# Substitutions in a nanobody against a Bacillus acyl carrier protein

Target, a Bacillus acyl carrier protein (possibly one domain of it): MTNVTGTKFTYEQVQDVIITVIKEEASVDEVALDATLQDLDVDSLLFAEIMIVLQDEFDQELEVEEHLNPKESKPTVNDMVKAVYTCLQV

Starting nanobody (VHH): EVQLVESGGRLVRTGGSLRLSCAASGRTSSISKVGWFRQAPGKEREVVAAIKRLSGAMWHADFVKGRFTISRDNAKNTVYLQMNSLKPEDTAVYYCAAIDRYDPSGLYGYWGQGTQVTVSS

A model of the two together, with the target as the first chain:
Amino acid sequence: MTNVTGTKFTYEQVQDVIITVIKEEASVDEVALDATLQDLDVDSLLFAEIMIVLQDEFDQELEVEEHLNPKESKPTVNDMVKAVYTCLQV
Amino acid sequence: EVQLVESGGRLVRTGGSLRLSCAASGRTSSISKVGWFRQAPGKEREVVAAIKRLSGAMWHADFVKGRFTISRDNAKNTVYLQMNSLKPEDTAVYYCAAIDRYDPSGLYGYWGQGTQVTVSS
């Protein structure tokens, strides 16, 4: 699997991109996978901004709400990584 | 507020290889994409290759596919263009340019000064 000719990304590549974008957009030095987005002060506006960056970076729409369940739990960074990765597998 | 500096351009023979570097400084976290462009005398500037800063997704123009490879080293804030199988037609000034993710135009807004590549027969 390589990025030279294709658009397929490994789980680790997706995780690294998401962690970096959260650090940059939320202005935090460290992002633990088990931290909730609320713990990182990611409100709905900042979440939308993060998703815009990720969609540009991966060149596709990412409908992550279908893979996140905010009503029953507070999503973690890892939950977000899994949701984005799942979107990219289609 | 991003500065880009190209290096590595020089005279090479047909069939030779050369690696160009584009060092970025300043607010490099604002960069979403870096591209290599070239302009030969009397010709319009054209995109050669591009790479996304975070994902590393790459694009190469058809006229260089298989011969040129873009790459990055984010620890050094540097983007490279490896040029192999050079032809006289590749003679040009090569520029690196970057897109600021916060610029709504989506255009390449930061440009280096360029580095001359000359391919002799």

The target site is acidic. Its helices present Glu24, Glu25, Asp56 and Glu57 alongside Val17, Thr20, Val21, Val53 and Phe58, while loops add Asn3, Thr5, Phe9 and Asp59. The starting binder meets it with Ser29 in CDR1, Lys52 through Ser55 in CDR2, and Arg101 and Tyr102 in CDR3. Numbering is sequential along each chain, without an antibody scheme.

Nothing here is measured experimentally; structures and binding effects alike are computational predictions. Each mutant is made from and compared with the parent sequence, the best design so far, and replaces it only by ranking higher.

## 1. p.Ser32Gly

What does removing this CDR1 side chain do?

Prediction: The mutant ranks higher and becomes the parent sequence. Ser32 only grazes target Asp56 and Glu57, and glycine still brushes Glu57, so little is lost. Binder Arg101 gains a salt bridge to target Glu57, suggesting an indirect benefit.

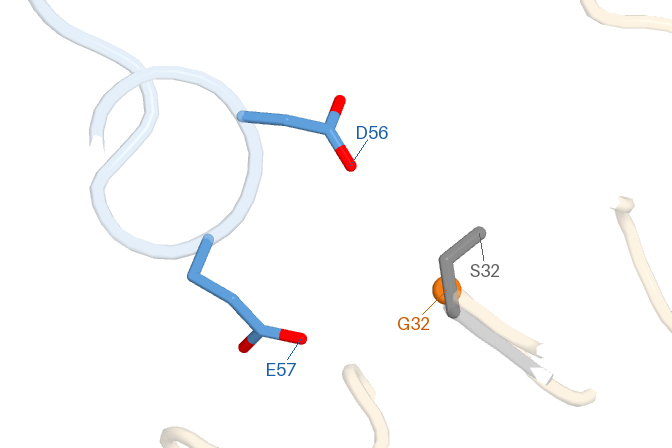
p.Ser32Gly, with the old side chain gray, the new residue orange, and target Asp56 and Glu57 blue. In every panel, a dashed line is a polar contact in that particular model; the description keeps to bonds found in a majority of the models.

## 2. p.Leu54Tyr and p.Ser105Asn

How does a CDR2 tyrosine fare alongside a CDR3 asparagine?

Prediction: The pair is expected to reduce affinity. Unlike leucine, Tyr54 misses target Val17 and spreads onto Val21, Glu24 and Val53. Binder Tyr102 also loses its hydrogen bond to target Glu25. Neither residue at 105 makes lasting contact, so the larger ring is the likelier cause, though it is not tested alone.

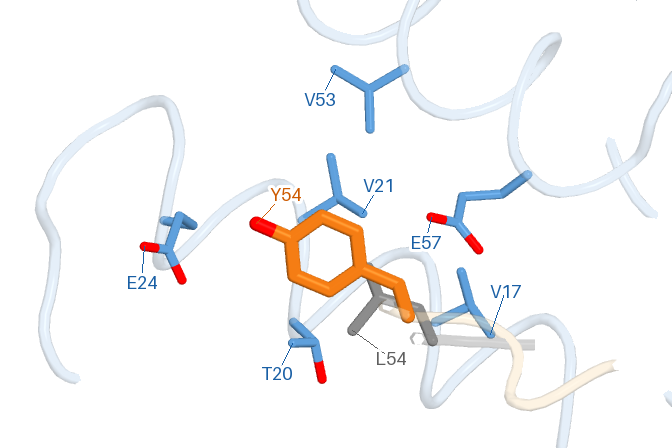
p.Leu54Tyr among target Val17, Thr20, Val21, Glu24, Val53 and Glu57.

## 3. p.Arg53Tyr and p.Arg101Ile

What follows when arginines in CDR2 and CDR3 become uncharged residues?

Prediction: This mutant ranks far lower. In the parent sequence, Arg53 pairs with target Glu24, and Arg101 with target Asp56 and Glu57. The mutant cannot be placed reliably on the target. Losing two positive charges against an acidic surface is a plausible reason, but the substitutions cannot be judged separately.

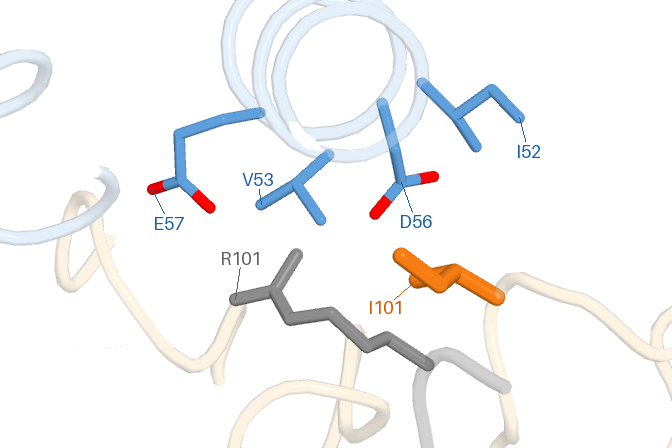
p.Arg101Ile beside target Ile52, Val53, Asp56 and Glu57.

## 4. p.Thr28Ile and p.Ser30Ile

Does it matter if two small polar CDR1 residues become isoleucines?

Prediction: Together they are predicted to be beneficial, and both are carried forward. Neither position touches the target consistently before or after, so the contacts leave the gain unexplained.

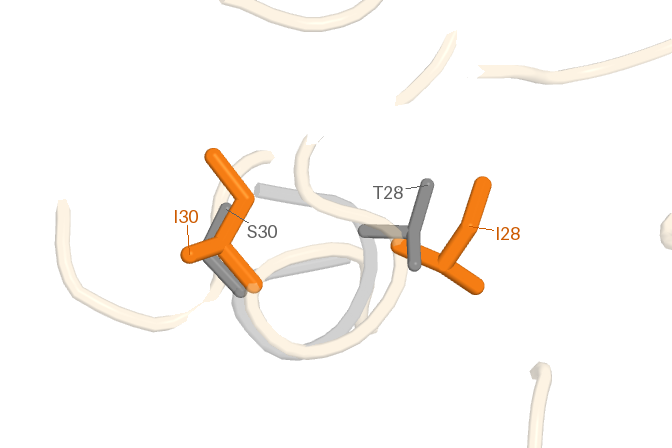
p.Thr28Ile and p.Ser30Ile, with no target residue near enough to draw.

## 5. p.Leu54Pro and p.Tyr102Ile

What is the effect of proline in CDR2 with isoleucine in CDR3?

Prediction: Affinity is expected to fall sharply. Leu54 normally lies against target Val17 and Thr20 and makes a backbone hydrogen bond to Glu57, while binder Tyr102 bonds to target Glu25. No dependable binding geometry emerges for the mutant. Proline constrains the backbone and isoleucine lacks a hydroxyl, so either could contribute.

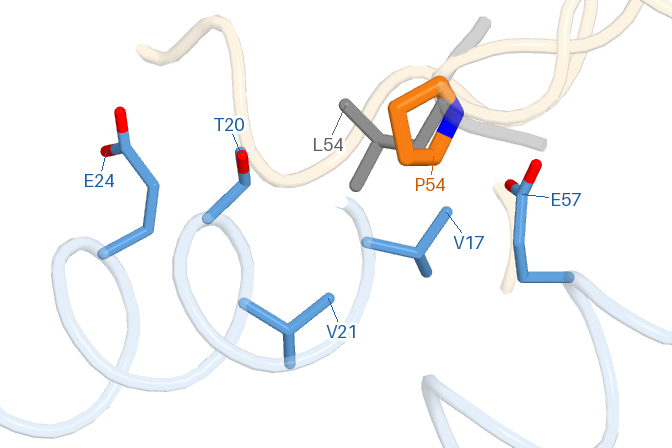
p.Leu54Pro near target Val17, Thr20, Val21, Glu24 and Glu57.

## 6. p.Arg101Tyr

How does tyrosine compare with arginine in CDR3?

Prediction: The substitution is predicted to be strongly deleterious. Tyr101 still meets target Val53, but a hydrogen bond to Glu57 replaces the salt bridges to Asp56 and Glu57. Binder Ser55 loses contact with target Phe58 and the Glu57 backbone, and binder Trp59 leaves target Thr2. The long, rigid ring may fit poorly here.

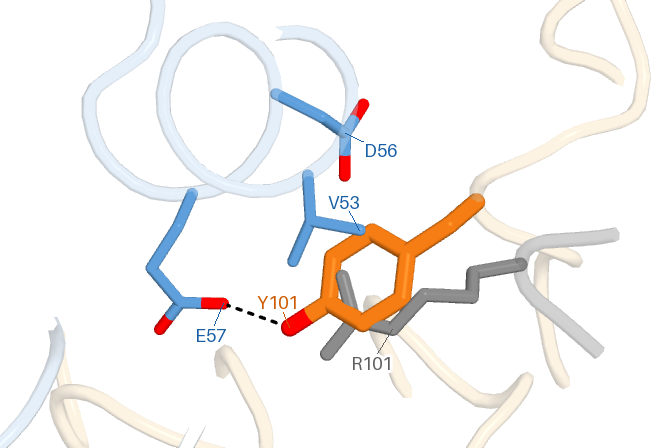
p.Arg101Tyr with target Val53, Asp56 and Glu57.

## 7. p.Met58Phe

What happens when this CDR2 methionine becomes aromatic?

Prediction: The ranking is essentially unchanged. Met58 rests on target Thr5, whereas phenylalanine only skims Asn3 and Val4, and binder Trp59 loses target Thr2. These contacts near the target's N-terminus appear to matter little.

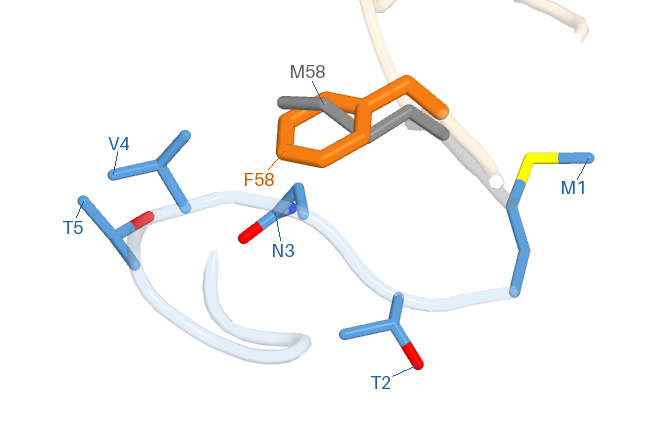
p.Met58Phe alongside target Met1 through Thr5.

## 8. p.Gly32Lys

What does an added positive charge in CDR1 do?

Prediction: It is predicted to be neutral. Glycine only brushes target Glu57, while Lys32 forms a salt bridge with target Asp56. However, binder Lys52 loses its own bridge to that aspartate and bonds to the Glu57 backbone, and binder Ser55 loses some contacts. The lysines seem to trade a partner without net gain.

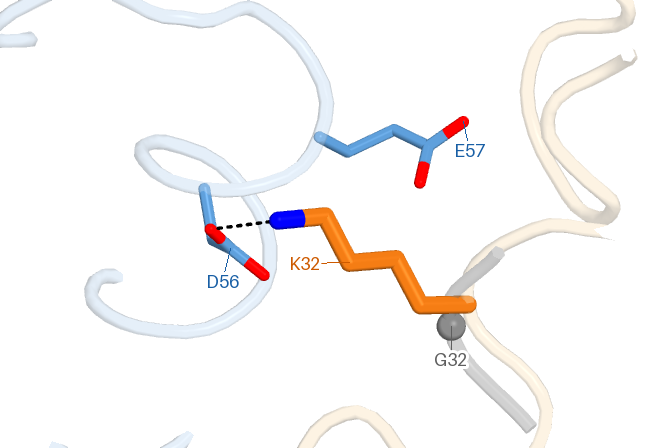
p.Gly32Lys next to target Asp56 and Glu57.

## 9. p.Met58Gln

How does a polar side chain of similar length compare with the CDR2 methionine?

Prediction: The two rank about equally. Glutamine gives up target Thr5 for glancing contact with Asn3 and Val4, and binder Trp59 again leaves target Thr2. An amide behaving like phenylalanine suggests a permissive position.

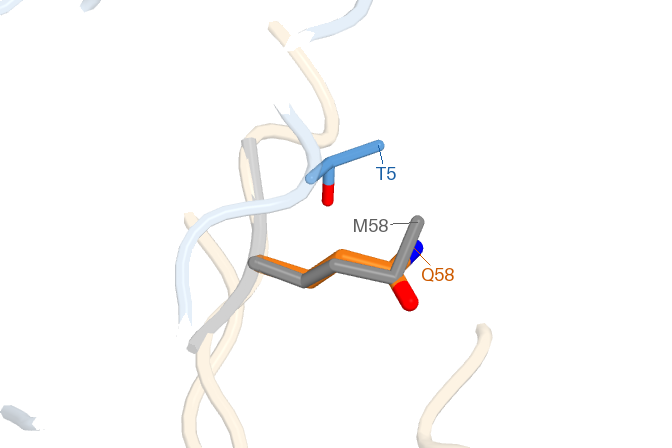
p.Met58Gln beside target Thr5.

## 10. p.Arg53Tyr and p.Met58Trp

What comes of placing two aromatic residues in CDR2?

Prediction: A large reduction in affinity is expected. The parent sequence has Arg53 paired with target Glu24 and Met58 against target Thr5, but the mutant's placement is too uncertain to assign contacts. Tolerance at binder position 58 points toward the lost arginine, although tryptophan's bulk cannot be excluded.

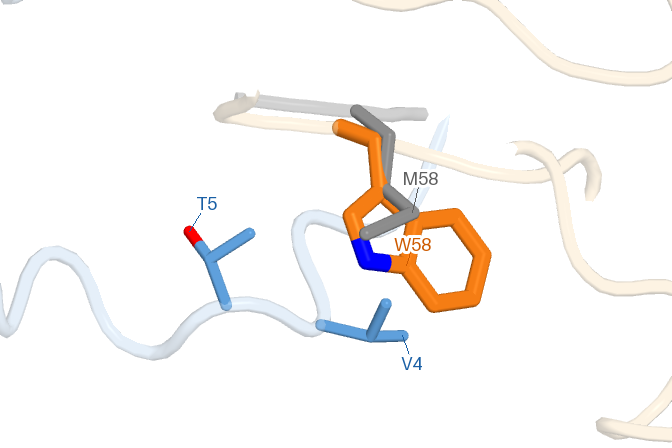
p.Met58Trp near target Val4 and Thr5.

## 11. p.Arg101His

How does histidine fare in place of the CDR3 arginine?

Prediction: The effect is predicted to be neutral. His101 sits against target Val53 and Asp56 without arginine's salt bridges, and CDR2 loses some polar contacts. New interactions may compensate: binder Leu54 reaches target Val21, binder Tyr102 reaches target Ile52, and binder Met58 bonds backbone to backbone with target Val4. Lost charge alone therefore seems insufficient to explain the tyrosine result.

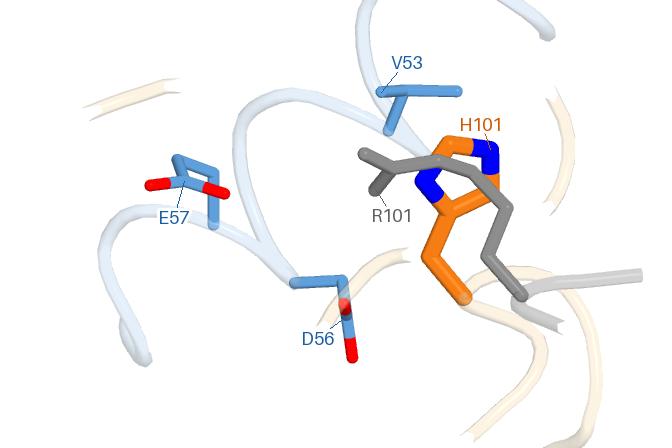
p.Arg101His facing target Val53, Asp56 and Glu57.

## 12. p.Ala57Ile

What does a larger, branched side chain do at this CDR2 position?

Prediction: It is expected to enhance affinity greatly, and the mutant becomes the parent sequence. Alanine scarcely reaches target Phe9, while isoleucine nestles against both Phe9 and Phe58. Covering these nonpolar rings probably outweighs the lost contact between binder Trp59 and target Thr2.

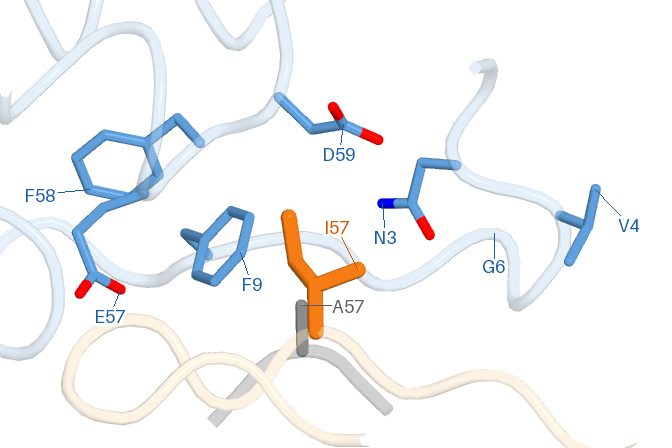
p.Ala57Ile amid target residues including Phe9, Glu57, Phe58 and Asp59.

## 13. p.Lys33Glu and p.Met58Glu

How does the binder respond to glutamates in CDR1 and CDR2?

Prediction: Its rank hardly moves. Position 33 has no persistent target contact with either charge. Glu58 lightly touches target Asn3 and Thr5, much as methionine now grazes Thr5. Negative charge seems tolerable where it does not meet the target's carboxylates.

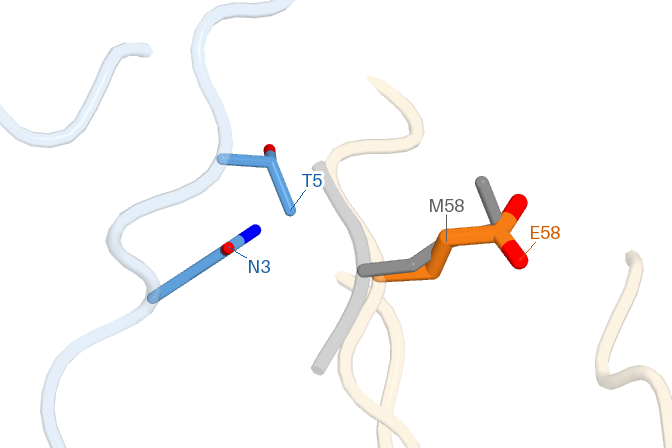
p.Met58Glu with target Asn3 and Thr5.

## 14. p.Ser55Ala

What happens without this CDR2 hydroxyl?

Prediction: No appreciable change in affinity is expected. Alanine loses serine's side-chain hydrogen bonds to target Glu57, but keeps the backbone bond and the packing against target Phe9, Glu57 and Phe58. Fit appears more important than the hydroxyl.

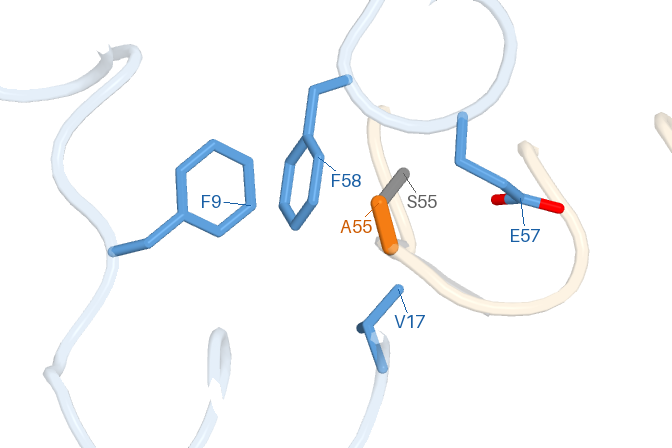
p.Ser55Ala among target Phe9, Val17, Glu57 and Phe58.

## 15. p.Ser55Leu and p.Arg101His

What if leucine takes that position and histidine enters CDR3?

Prediction: The combination ranks much lower. Leu55 adds target Val17 to serine's packing partners, but binder Ile57 loses target Phe58. His101 hydrogen-bonds to target Asp56, and the salt bridges from binder positions 52 and 101 vanish. Crowding by leucine is a reasonable inference because histidine alone is predicted to be neutral, albeit in an earlier parent sequence.

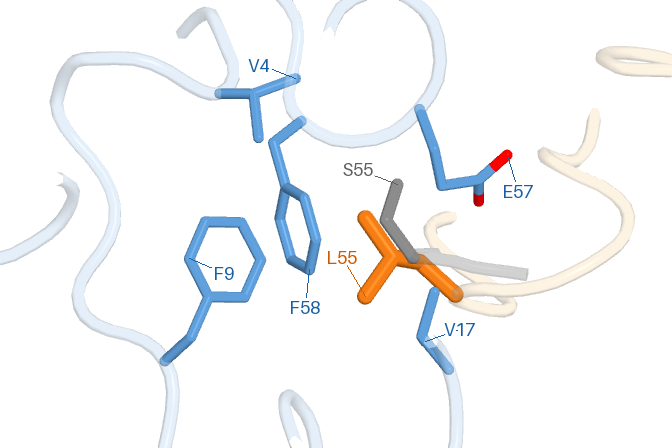
p.Ser55Leu among target Val4, Phe9, Val17, Glu57 and Phe58.

## 16. p.Lys52Tyr

What results from exchanging the CDR2 lysine for tyrosine?

Prediction: The exchange is predicted to be deleterious. Lysine engages both the carboxylate and backbone of target Asp56. Tyrosine instead lies along target Asp56, Glu57 and Asp59, hydrogen-bonding to the last. A flexible cation probably suits this acidic stretch better, although mutants 8 and 11 lose the salt bridge itself without ranking lower.

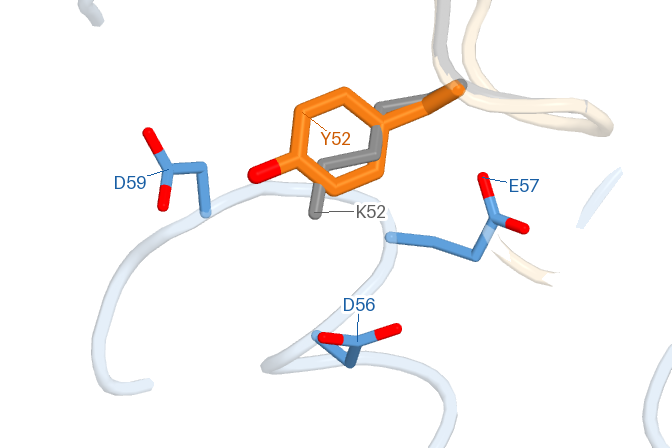
p.Lys52Tyr beside target Asp56, Glu57 and Asp59.

## 17. p.Ile57Asn

How does an amide compare with the similarly sized CDR2 isoleucine?

Prediction: Asparagine ranks far lower. It retains target Phe9 but loses Phe58. Its new hydrogen bond to target Asp59, and a salt bridge there from binder Lys52, apparently cannot replace hydrophobic packing across both rings.

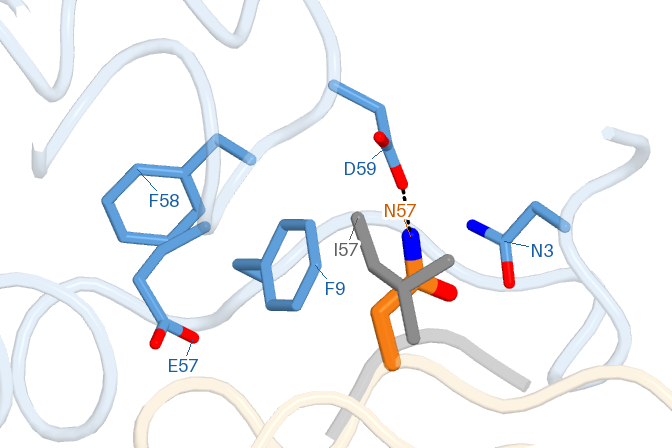
p.Ile57Asn near target Asn3, Phe9, Glu57, Phe58 and Asp59.

## 18. p.Arg53His and p.Tyr102Asn

What do shorter polar residues do at these CDR2 and CDR3 positions?

Prediction: They are expected to reduce affinity severely. His53 lacks the salt bridge to target Glu24, and Asn102 only skims target Glu25 and Val53, where tyrosine bonds and packs. Binder Ser29 and Arg101 also lose contacts. Both replacements may lack reach, but their shares of the effect are unresolved.

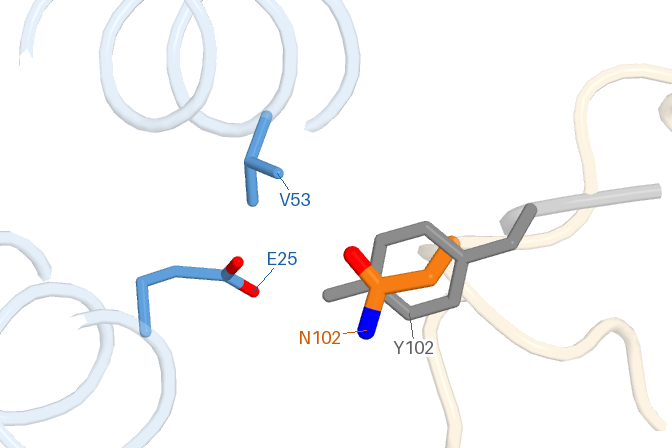
p.Tyr102Asn with target Glu25 and Val53.

## 19. p.Met58His

What does histidine bring in place of the CDR2 methionine?

Prediction: The mutant ranks level with the parent sequence. Where methionine grazes target Thr5, histidine packs against it and forms backbone and side-chain hydrogen bonds. Binder Val47 also meets target Met1. These extra contacts may count for little if the target's N-terminus is flexible.

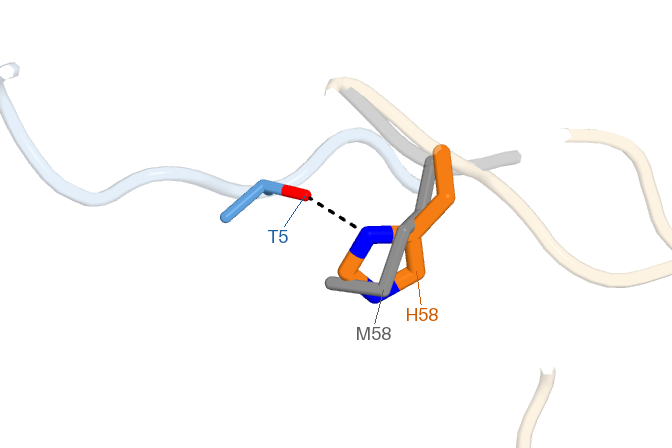
p.Met58His next to target Thr5.

## The highest-ranked design and what the target favors

The best design carries p.Thr28Ile, p.Ser30Ile, p.Ser32Gly and p.Ala57Ile. It ranks far higher than the start, and its interface is predicted with confidence.

Final sequence: EVQLVESGGRLVRTGGSLRLSCAASGRISIIGKVGWFRQAPGKEREVVAAIKRLSGIMWHADFVKGRFTISRDNAKNTVYLQMNSLKPEDTAVYYCAAIDRYDPSGLYGYWGQGTQVTVSS

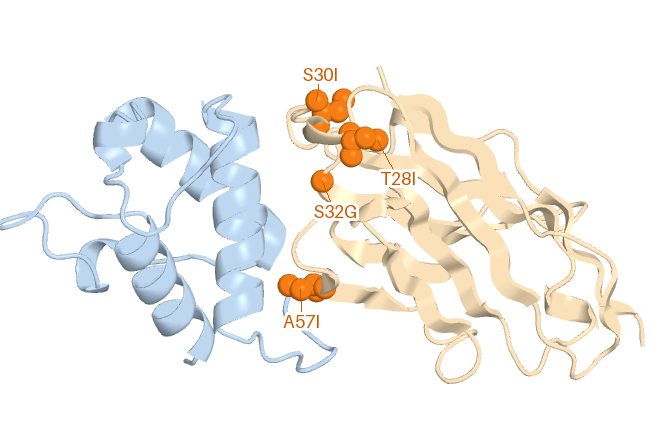
The whole final complex, with the target pale blue, the binder pale orange and side chains that differ from the start as orange spheres.

The predictions favor a CDR2 that covers the target's nonpolar patch. That means a branched hydrophobic residue at binder position 57 against target Phe9 and Phe58, a small serine or alanine at binder position 55, and probably leucine at 54 against target Val17 and Thr20.

Around this patch, they favor long side chains that complement the acids: binder Lys52 for target Asp56, Arg53 for target Glu24, Arg101 for target Asp56 and Glu57, and Tyr102 for target Glu25. Histidine alone is tolerated at 101, and the evidence for binder positions 53, 54 and 102 comes only from paired substitutions. In CDR1, glycine or lysine serves at 32, and the isoleucine pair at 28 and 30 is favored without an evident contact.

The predictions argue against tyrosine at binder position 52 or 101, asparagine at 57, and probably added bulk at 55 or removal of Arg53. Binder position 58 accepts varied chemistry with no predicted gain, so an extra contact is not in itself a reason to keep a substitution.